# Shaping an antibody against a STAS domain-containing protein

This site on a STAS domain-containing protein from Streptomyces mixes two kinds of chemistry. Its helices expose nonpolar side chains and glycines, while nearby loops set acidic groups beside hydrophobic ones. A binder has to cover the greasy surface without leaving polar groups buried and unpaired.

Target sequence: MAIRSTPSESPALLLLALDGELDVLNVGKLSDTVVDALEAGRRHLLVDLTGVTWCDVGSLYTLLGMRHAAIHAGGSLSLTAASDCVHEALDRVRLRGLLPFVERRGRPGDAR

Starting antibody Fv: VH: EVQLQESGPSLVKPSQTLSLTCSVTGVSILLYFLNWIRKFPGNKFEYMGYIVFKIRIVYNPSLKSRISFTRDTSKNQFYLKLNSVTTEDTATYYCAILNGFIWGAGTTVTVSS VL: DVVMTQSPVSLPVSLGDQASISCRSSQSLLRSNGNNYLHWFLQKPGQSPKLLIYKASNRVSGVPDRFSGSGSGTDFTFKISRVEAEDLGVYFCFQLLDSWLTFGGGTKLEIK

Here is the predicted structure of the unmutated complex.
């Protein structure tokens, strides 16, 4: 799993894009990135999962824990978009209401 | 550096409750997939289940009537209770965070009269 | 549950010999992304488990190149090209599809 971080024009906002597998063996790399961002004052995190080729249930619950940490720090964590395998996993375990998607321009399919 | 340490009794009598603590340093347990695993004599591992965030706990179905997991994020600890133990529960118990494949050193629990 | 069957149970070797360990799963561990979600670890007496090989054939950083893994689907093999004294211990295959761990029965590598 590879993580690309892109600072935005807002100093408190960070965009994270994941490529590859998201599983319990590698999700901690994302957790470390989130902790580092929160400690650096990037309190609002947007996570792009369109490049995720496979994910498991445990890694999605770990994302929910990261969102809790961001909210506790006075910020937020939201998804911008996700691949089909992520959408299927979110629906299977009923996490869609707890891991909110934000709007991205021109991407109505990710809002479903 | 992430470290896990199991603590609890080394000897428990049959029918009693086994209680174990996993103490975690180096990361917040809120961000991780928290696991309990045991190894029986003869090198047989059994996955006991996991905790992710405070609302998702999954137990091994063979243990579900006797087992409970809890955690305390302020102490950065998570816990195992196993009720009504028998000699078949004699094992080395491990806590684990699977990122980087990080296990505690294990604690051996003997169930004996 | 995915049942993992490992053989042999005990593998006596002389130092410098090749060692070969087999692992079979009751279900295919091959996913649509082309990866096999079968992993190998070593436990030496009195020590924590140490991951050696992930996703069938990838060595963890720092693991010597005499260790290798191969196979696909339901049949997997772990090999040590030249056994050294430090390699003695019990080797396990395991899988964690759907965030649920199941383990092989172990193979004890020991000196003749």

Residues are numbered sequentially along each chain, with VH and VL marking the binder's heavy and light chains. All structures and outcomes here are computed, and none is measured in a lab. Each variant builds on the running best, initially the starting design.

## VH F53R and VL R31Y

What is the expected effect of VH F53R with VL R31Y on binding?

Prediction: Weaker binding. VH F53 lies against target L64, G65 and H68, and VL R31 against target W54. The variant has no reliable pose. A charge on that largely nonpolar helix patch may be costly, but neither mutation is isolated.

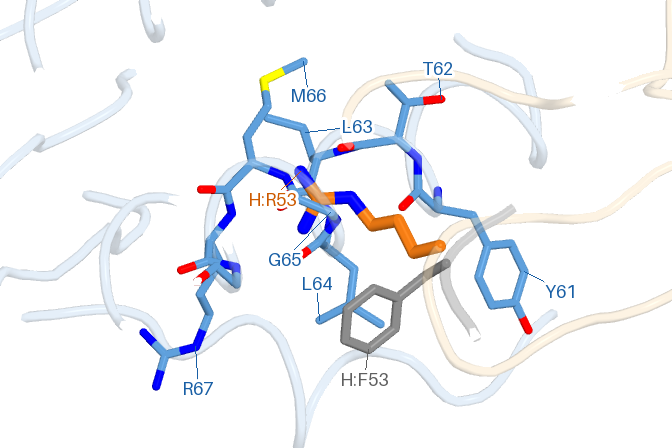
VH F53R, overlaid on the earlier pose near target L64, G65 and H68, with the old side chain gray, the new one orange and target residues blue. In every panel, a dashed line is a polar contact in that particular model; some don't hold up in repeat predictions, and the text doesn't count them.

## VH L98G, VL N35Y and VL S99W

Would VH L98G, VL N35Y and VL S99W leave binding unaffected?

Prediction: No, binding drops. VH L98 only grazes target V24 and L25, while VL N35 hydrogen-bonds to target E21 and VL S99 to the target G58 backbone. The variant cannot be placed confidently; large rings may crowd these polar contacts.

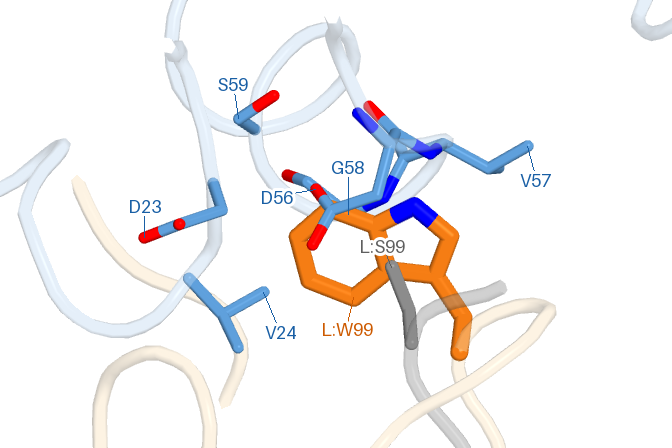
VL S99W, overlaid on the earlier pose near target D56, V57 and G58.

## VH L30F, VH N99D and VL N33S

Do VH L30F, VH N99D and VL N33S give better affinity than the running best?

Prediction: No, poorer affinity, with an uncertain pose. Beforehand, VH L30 touches target H68, VH N99 rests on target G28, and VL N33 hydrogen-bonds to target E21. Added bulk, added charge or a shortened donor could each be responsible.

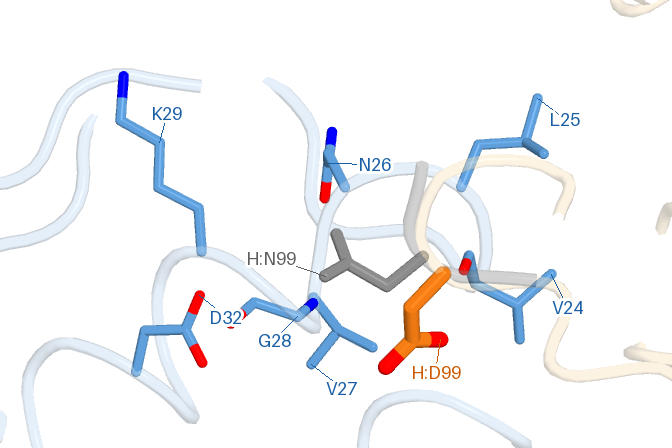
VH N99D near target V24, L25 and G28.

## VH Y50L and VH F53L

How are VH Y50L and VH F53L expected to affect binding?

Prediction: They diminish it. Both remove CDR-H2 rings, and no dependable pose emerges. VH F53 covers target L64, G65 and H68, whereas VH Y50 has no steady target contact but might support the loop. Their effects cannot be separated.

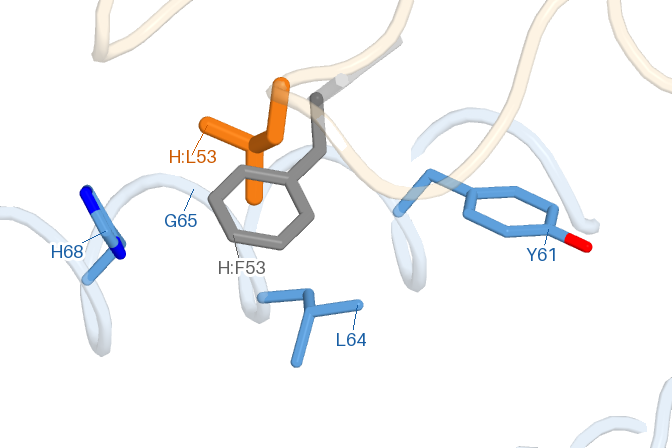
VH F53L near target L64, G65 and H68.

## VH L31F

Is it true that VH L31F would leave binding unchanged?

Prediction: No, binding falls. This CDR-H1 leucine packs against target M66, and its backbone hydrogen-bonds to target S31. With phenylalanine the pose becomes uncertain, suggesting that the space suits a branched side chain better than a broad ring.

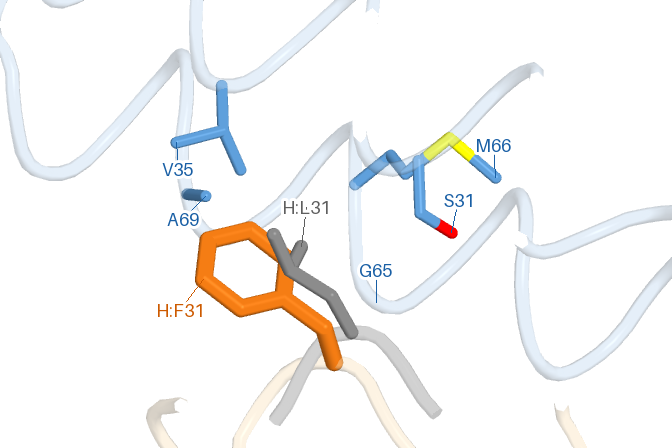
VH L31F near target S31, V35 and M66.

## VL N35E and VL L96Y

Do VL N35E and VL L96Y improve affinity over the running best?

Prediction: No, affinity is poorer, and the placement is unreliable. Glutamate replaces a hydrogen-bond partner of target E21 and may repel it. Tyrosine may also be too large where VL L96 meets target V24 and L25.

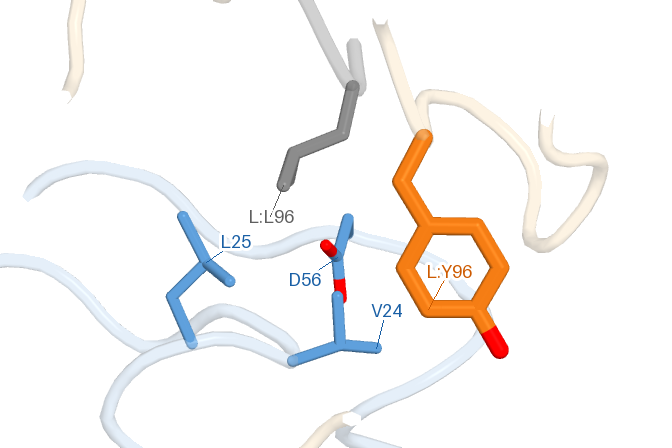
VL L96Y near target V24, L25 and D56.

## VH V52S, VH L98F and VL N33K

What should VH V52S, VH L98F and VL N33K do to binding?

Prediction: Weaken it. Serine offers less nonpolar surface where VH V52 meets target Y61, phenylalanine adds bulk near target V24 and L25, and lysine replaces a hydrogen-bond partner of target E21. Without a trustworthy pose, the cause stays open.

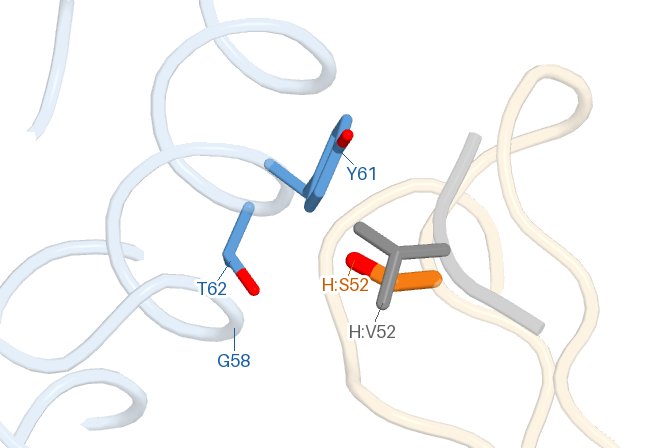
VH V52S near target G58, Y61 and T62.

## VH L98G

Would VH L98G alone leave binding unaffected?

Prediction: Yes, essentially. Leucine only brushes target V24 and L25; glycine does likewise and also skims target N26. VH L31 gains packing on target S31, while VH L30, Y32 and F53 lose some of theirs. This CDR-H3 side chain appears dispensable here, but the running best keeps it.

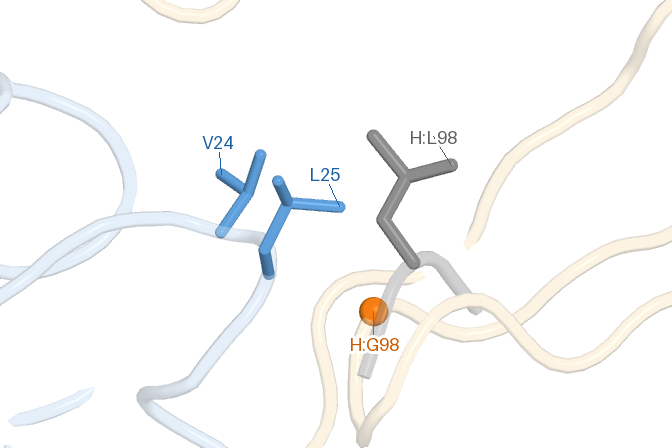
VH L98G near target V24 and L25.

## VH L31F, VH F101H and VL S99T

Do VH L31F, VH F101H and VL S99T raise affinity above the running best?

Prediction: No, they lower it, leaving no convincing pose. VH L31F, beside target M66, is unfavorable alone and may suffice to explain this. That obscures the changes at VH F101, which skirts target L25, and VL S99, which bonds to target G58.

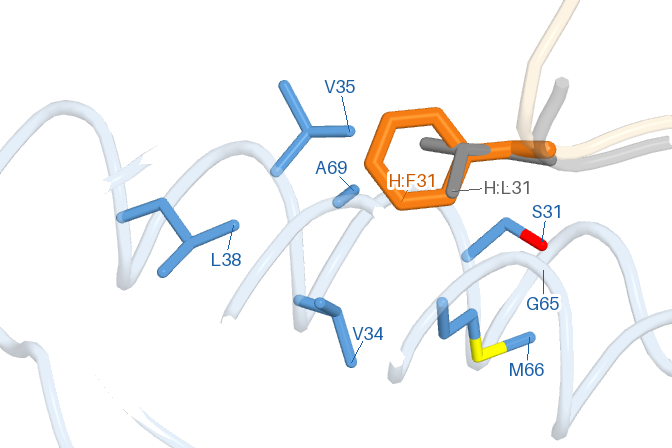
VH L31F near target S31, M66 and A69.

## VL D98Y

What is the expected effect of VL D98Y?

Prediction: Diminished binding, with the pose in doubt. This CDR-L3 aspartate makes only glancing contact with target D56 and R92, which does not explain the loss. Attraction to the arginine or a role in loop shape is possible.

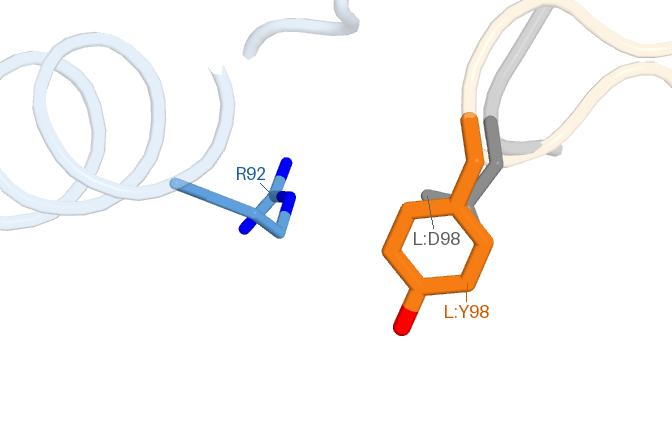
VL D98Y near target R92.

## VL N33K and VL S99Y

Is binding indifferent to VL N33K with VL S99Y?

Prediction: No, it drops. The original residues hydrogen-bond to target E21 and the target G58 backbone, and the variant finds no secure pose. Lysine complements glutamate in charge, but either larger side chain may fit poorly.

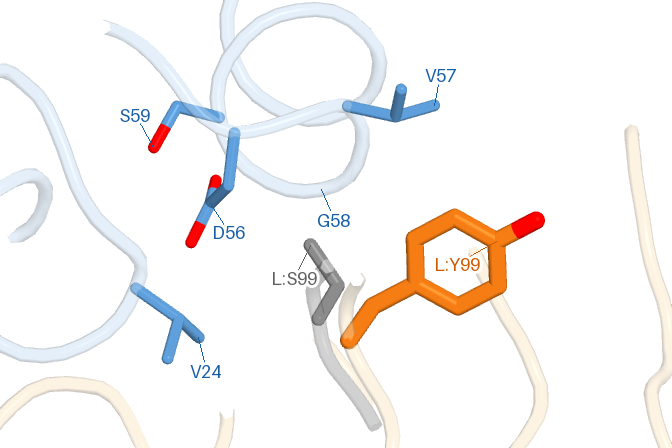
VL S99Y near target D56, V57 and G58.

## VH F33Q and VH N99S

Do VH F33Q and VH N99S give better affinity than the running best?

Prediction: Yes, far better. VH Q33 keeps the phenylalanine's contact with target V24 but not with G58. Where asparagine simply rests on target G28, VH S99 hydrogen-bonds to the backbone of target L25 and G28 and pairs its own backbone with that of target V24. VH L30 loses its packing on target H68.

A small hydroxyl side chain plausibly lets CDR-H3 satisfy exposed backbone groups, though neither mutation earns sole credit. Both carry forward.

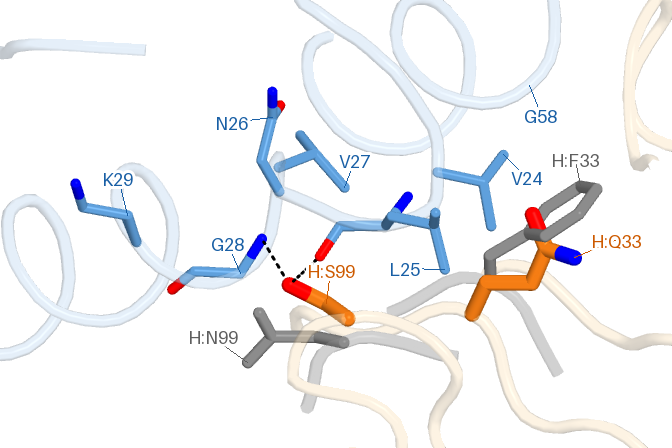
VH N99S and VH F33Q near target V24, L25, G28 and G58.

## VH R56H

How is VH R56H expected to change binding?

Prediction: It enhances binding greatly. In the running best, this CDR-H2 arginine packs against and hydrogen-bonds to target Y61. Histidine gives up the bond but touches both target V57 and Y61, while VL L97 loses contact with target W54. A compact, mostly neutral ring probably suits this hydrophobic patch better than a flexible cation. The mutation is kept.

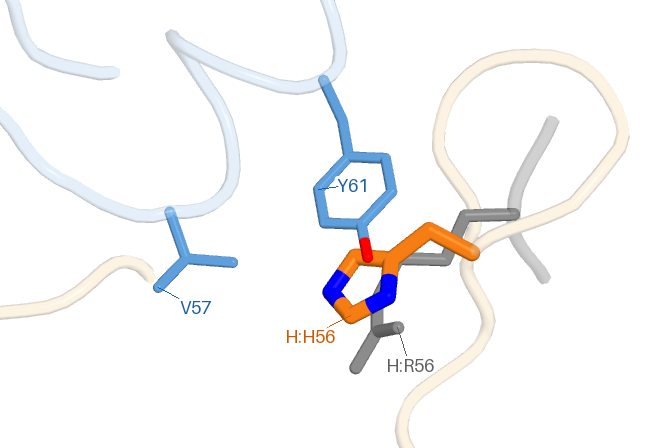
VH R56H near target V57 and Y61.

## VH L30I, VL Y37R and VL S99D

Would VH L30I, VL Y37R and VL S99D leave binding as it is?

Prediction: No, binding rises. VL R37 keeps the tyrosine's packing on target W54 and adds salt bridges to target E21 and D23. VH I30 settles against target H68, which leucine only grazes. VL D99 loses the serine's hydrogen bonds to target D56 and G58, while VL N33 gains one to target T53.

Charge pairing with the acidic loop is a likely contributor, but it is not isolated. All three mutations enter the running best.

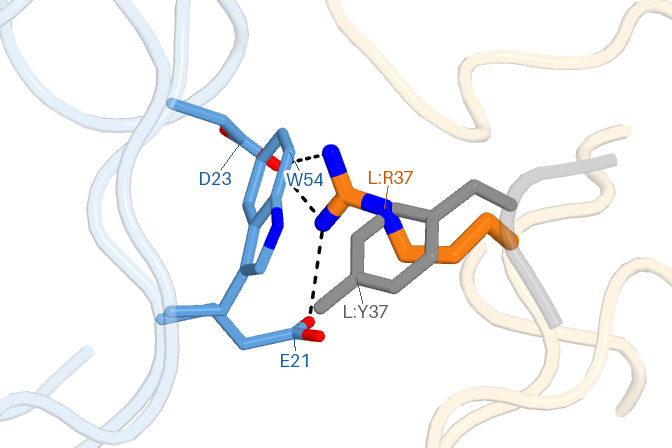
VL Y37R near target E21, D23 and W54.

## VH F53W

Does VH F53W improve on the affinity of the running best?

Prediction: No, affinity is about equal. Tryptophan covers target L64, G65 and H68 just as phenylalanine does, while VH I55 loses contact with target Y61. The larger ring finds no new partner and is not adopted.

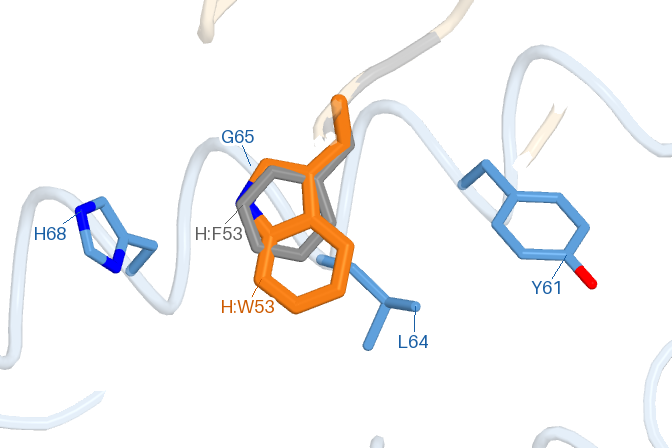
VH F53W near target L64, G65 and H68.

## VH F53V

What effect should VH F53V have on binding?

Prediction: Essentially none. Valine gives up the ring's packing and only skims target Y61 and G65. VH Y50 gains contact with target G58, and VH H56 loses target V57. The ring seems optional in this background, although the running best retains it.

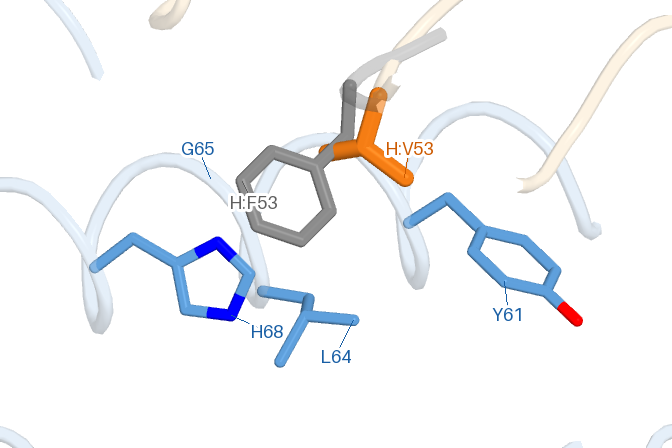
VH F53V near target Y61, L64, G65 and H68.

## VL R31N

Is it true that VL R31N would leave binding unaffected?

Prediction: Yes, essentially. Arginine's packing on target W54 gives way to an asparagine hydrogen bond with target E21, and VL R37 loses packing on that glutamate. The changes may offset one another, and the running best stands.

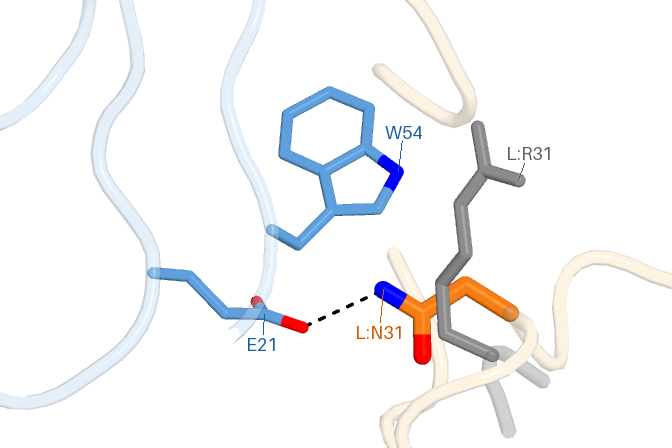
VL R31N near target E21 and W54.

## The resulting design

The overall best carries VH L30I, F33Q, R56H and N99S with VL Y37R and S99D. It has a confidently modelled interface and is predicted to bind far better than the start.

Final sequences: VH: EVQLQESGPSLVKPSQTLSLTCSVTGVSIILYQLNWIRKFPGNKFEYMGYIVFKIHIVYNPSLKSRISFTRDTSKNQFYLKLNSVTTEDTATYYCAILSGFIWGAGTTVTVSS VL: DVVMTQSPVSLPVSLGDQASISCRSSQSLLRSNGNNRLHWFLQKPGQSPKLLIYKASNRVSGVPDRFSGSGSGTDFTFKISRVEAEDLGVYFCFQLLDDWLTFGGGTKLEIK

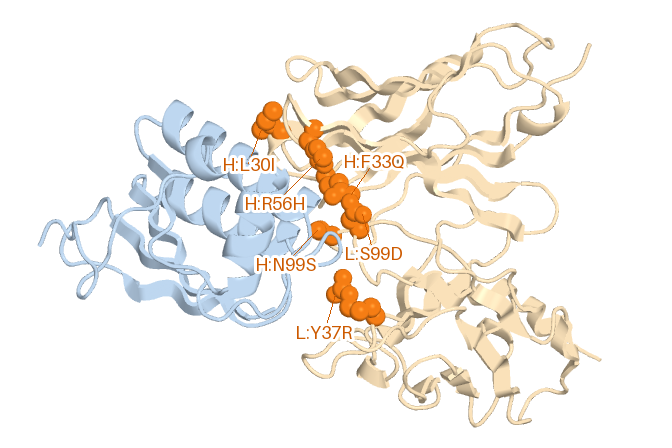
The final complex, with the target pale blue, the binder pale orange and side chains that differ from the start as orange spheres.

## What this target wants

Along the helices, the predictions favor compact packing: leucine at VH 31 against target M66, and histidine at VH 56 against target V57 and Y61. VH I30, V52 and I55 extend the nonpolar cover, and VH Y32 hydrogen-bonds to target D32. VH 53 accepts phenylalanine, tryptophan or valine.

Around target V24, they favor serine at VH 99 for backbone hydrogen bonds, paired with glutamine at VH 33, while VL L96 and H39 cover target L25. At the acidic loop, the preferred model places arginine at VL 37 against target E21 and D23, with asparagines at VL 33 and 35 bonding to target E21.

The clearest mutations to avoid are VH L31F and VL D98Y, each predicted to weaken binding alone. Replacing those VL asparagines or putting a ring at VL 96 or 99 also fares poorly, but only combinations are tested, so those warnings are less certain.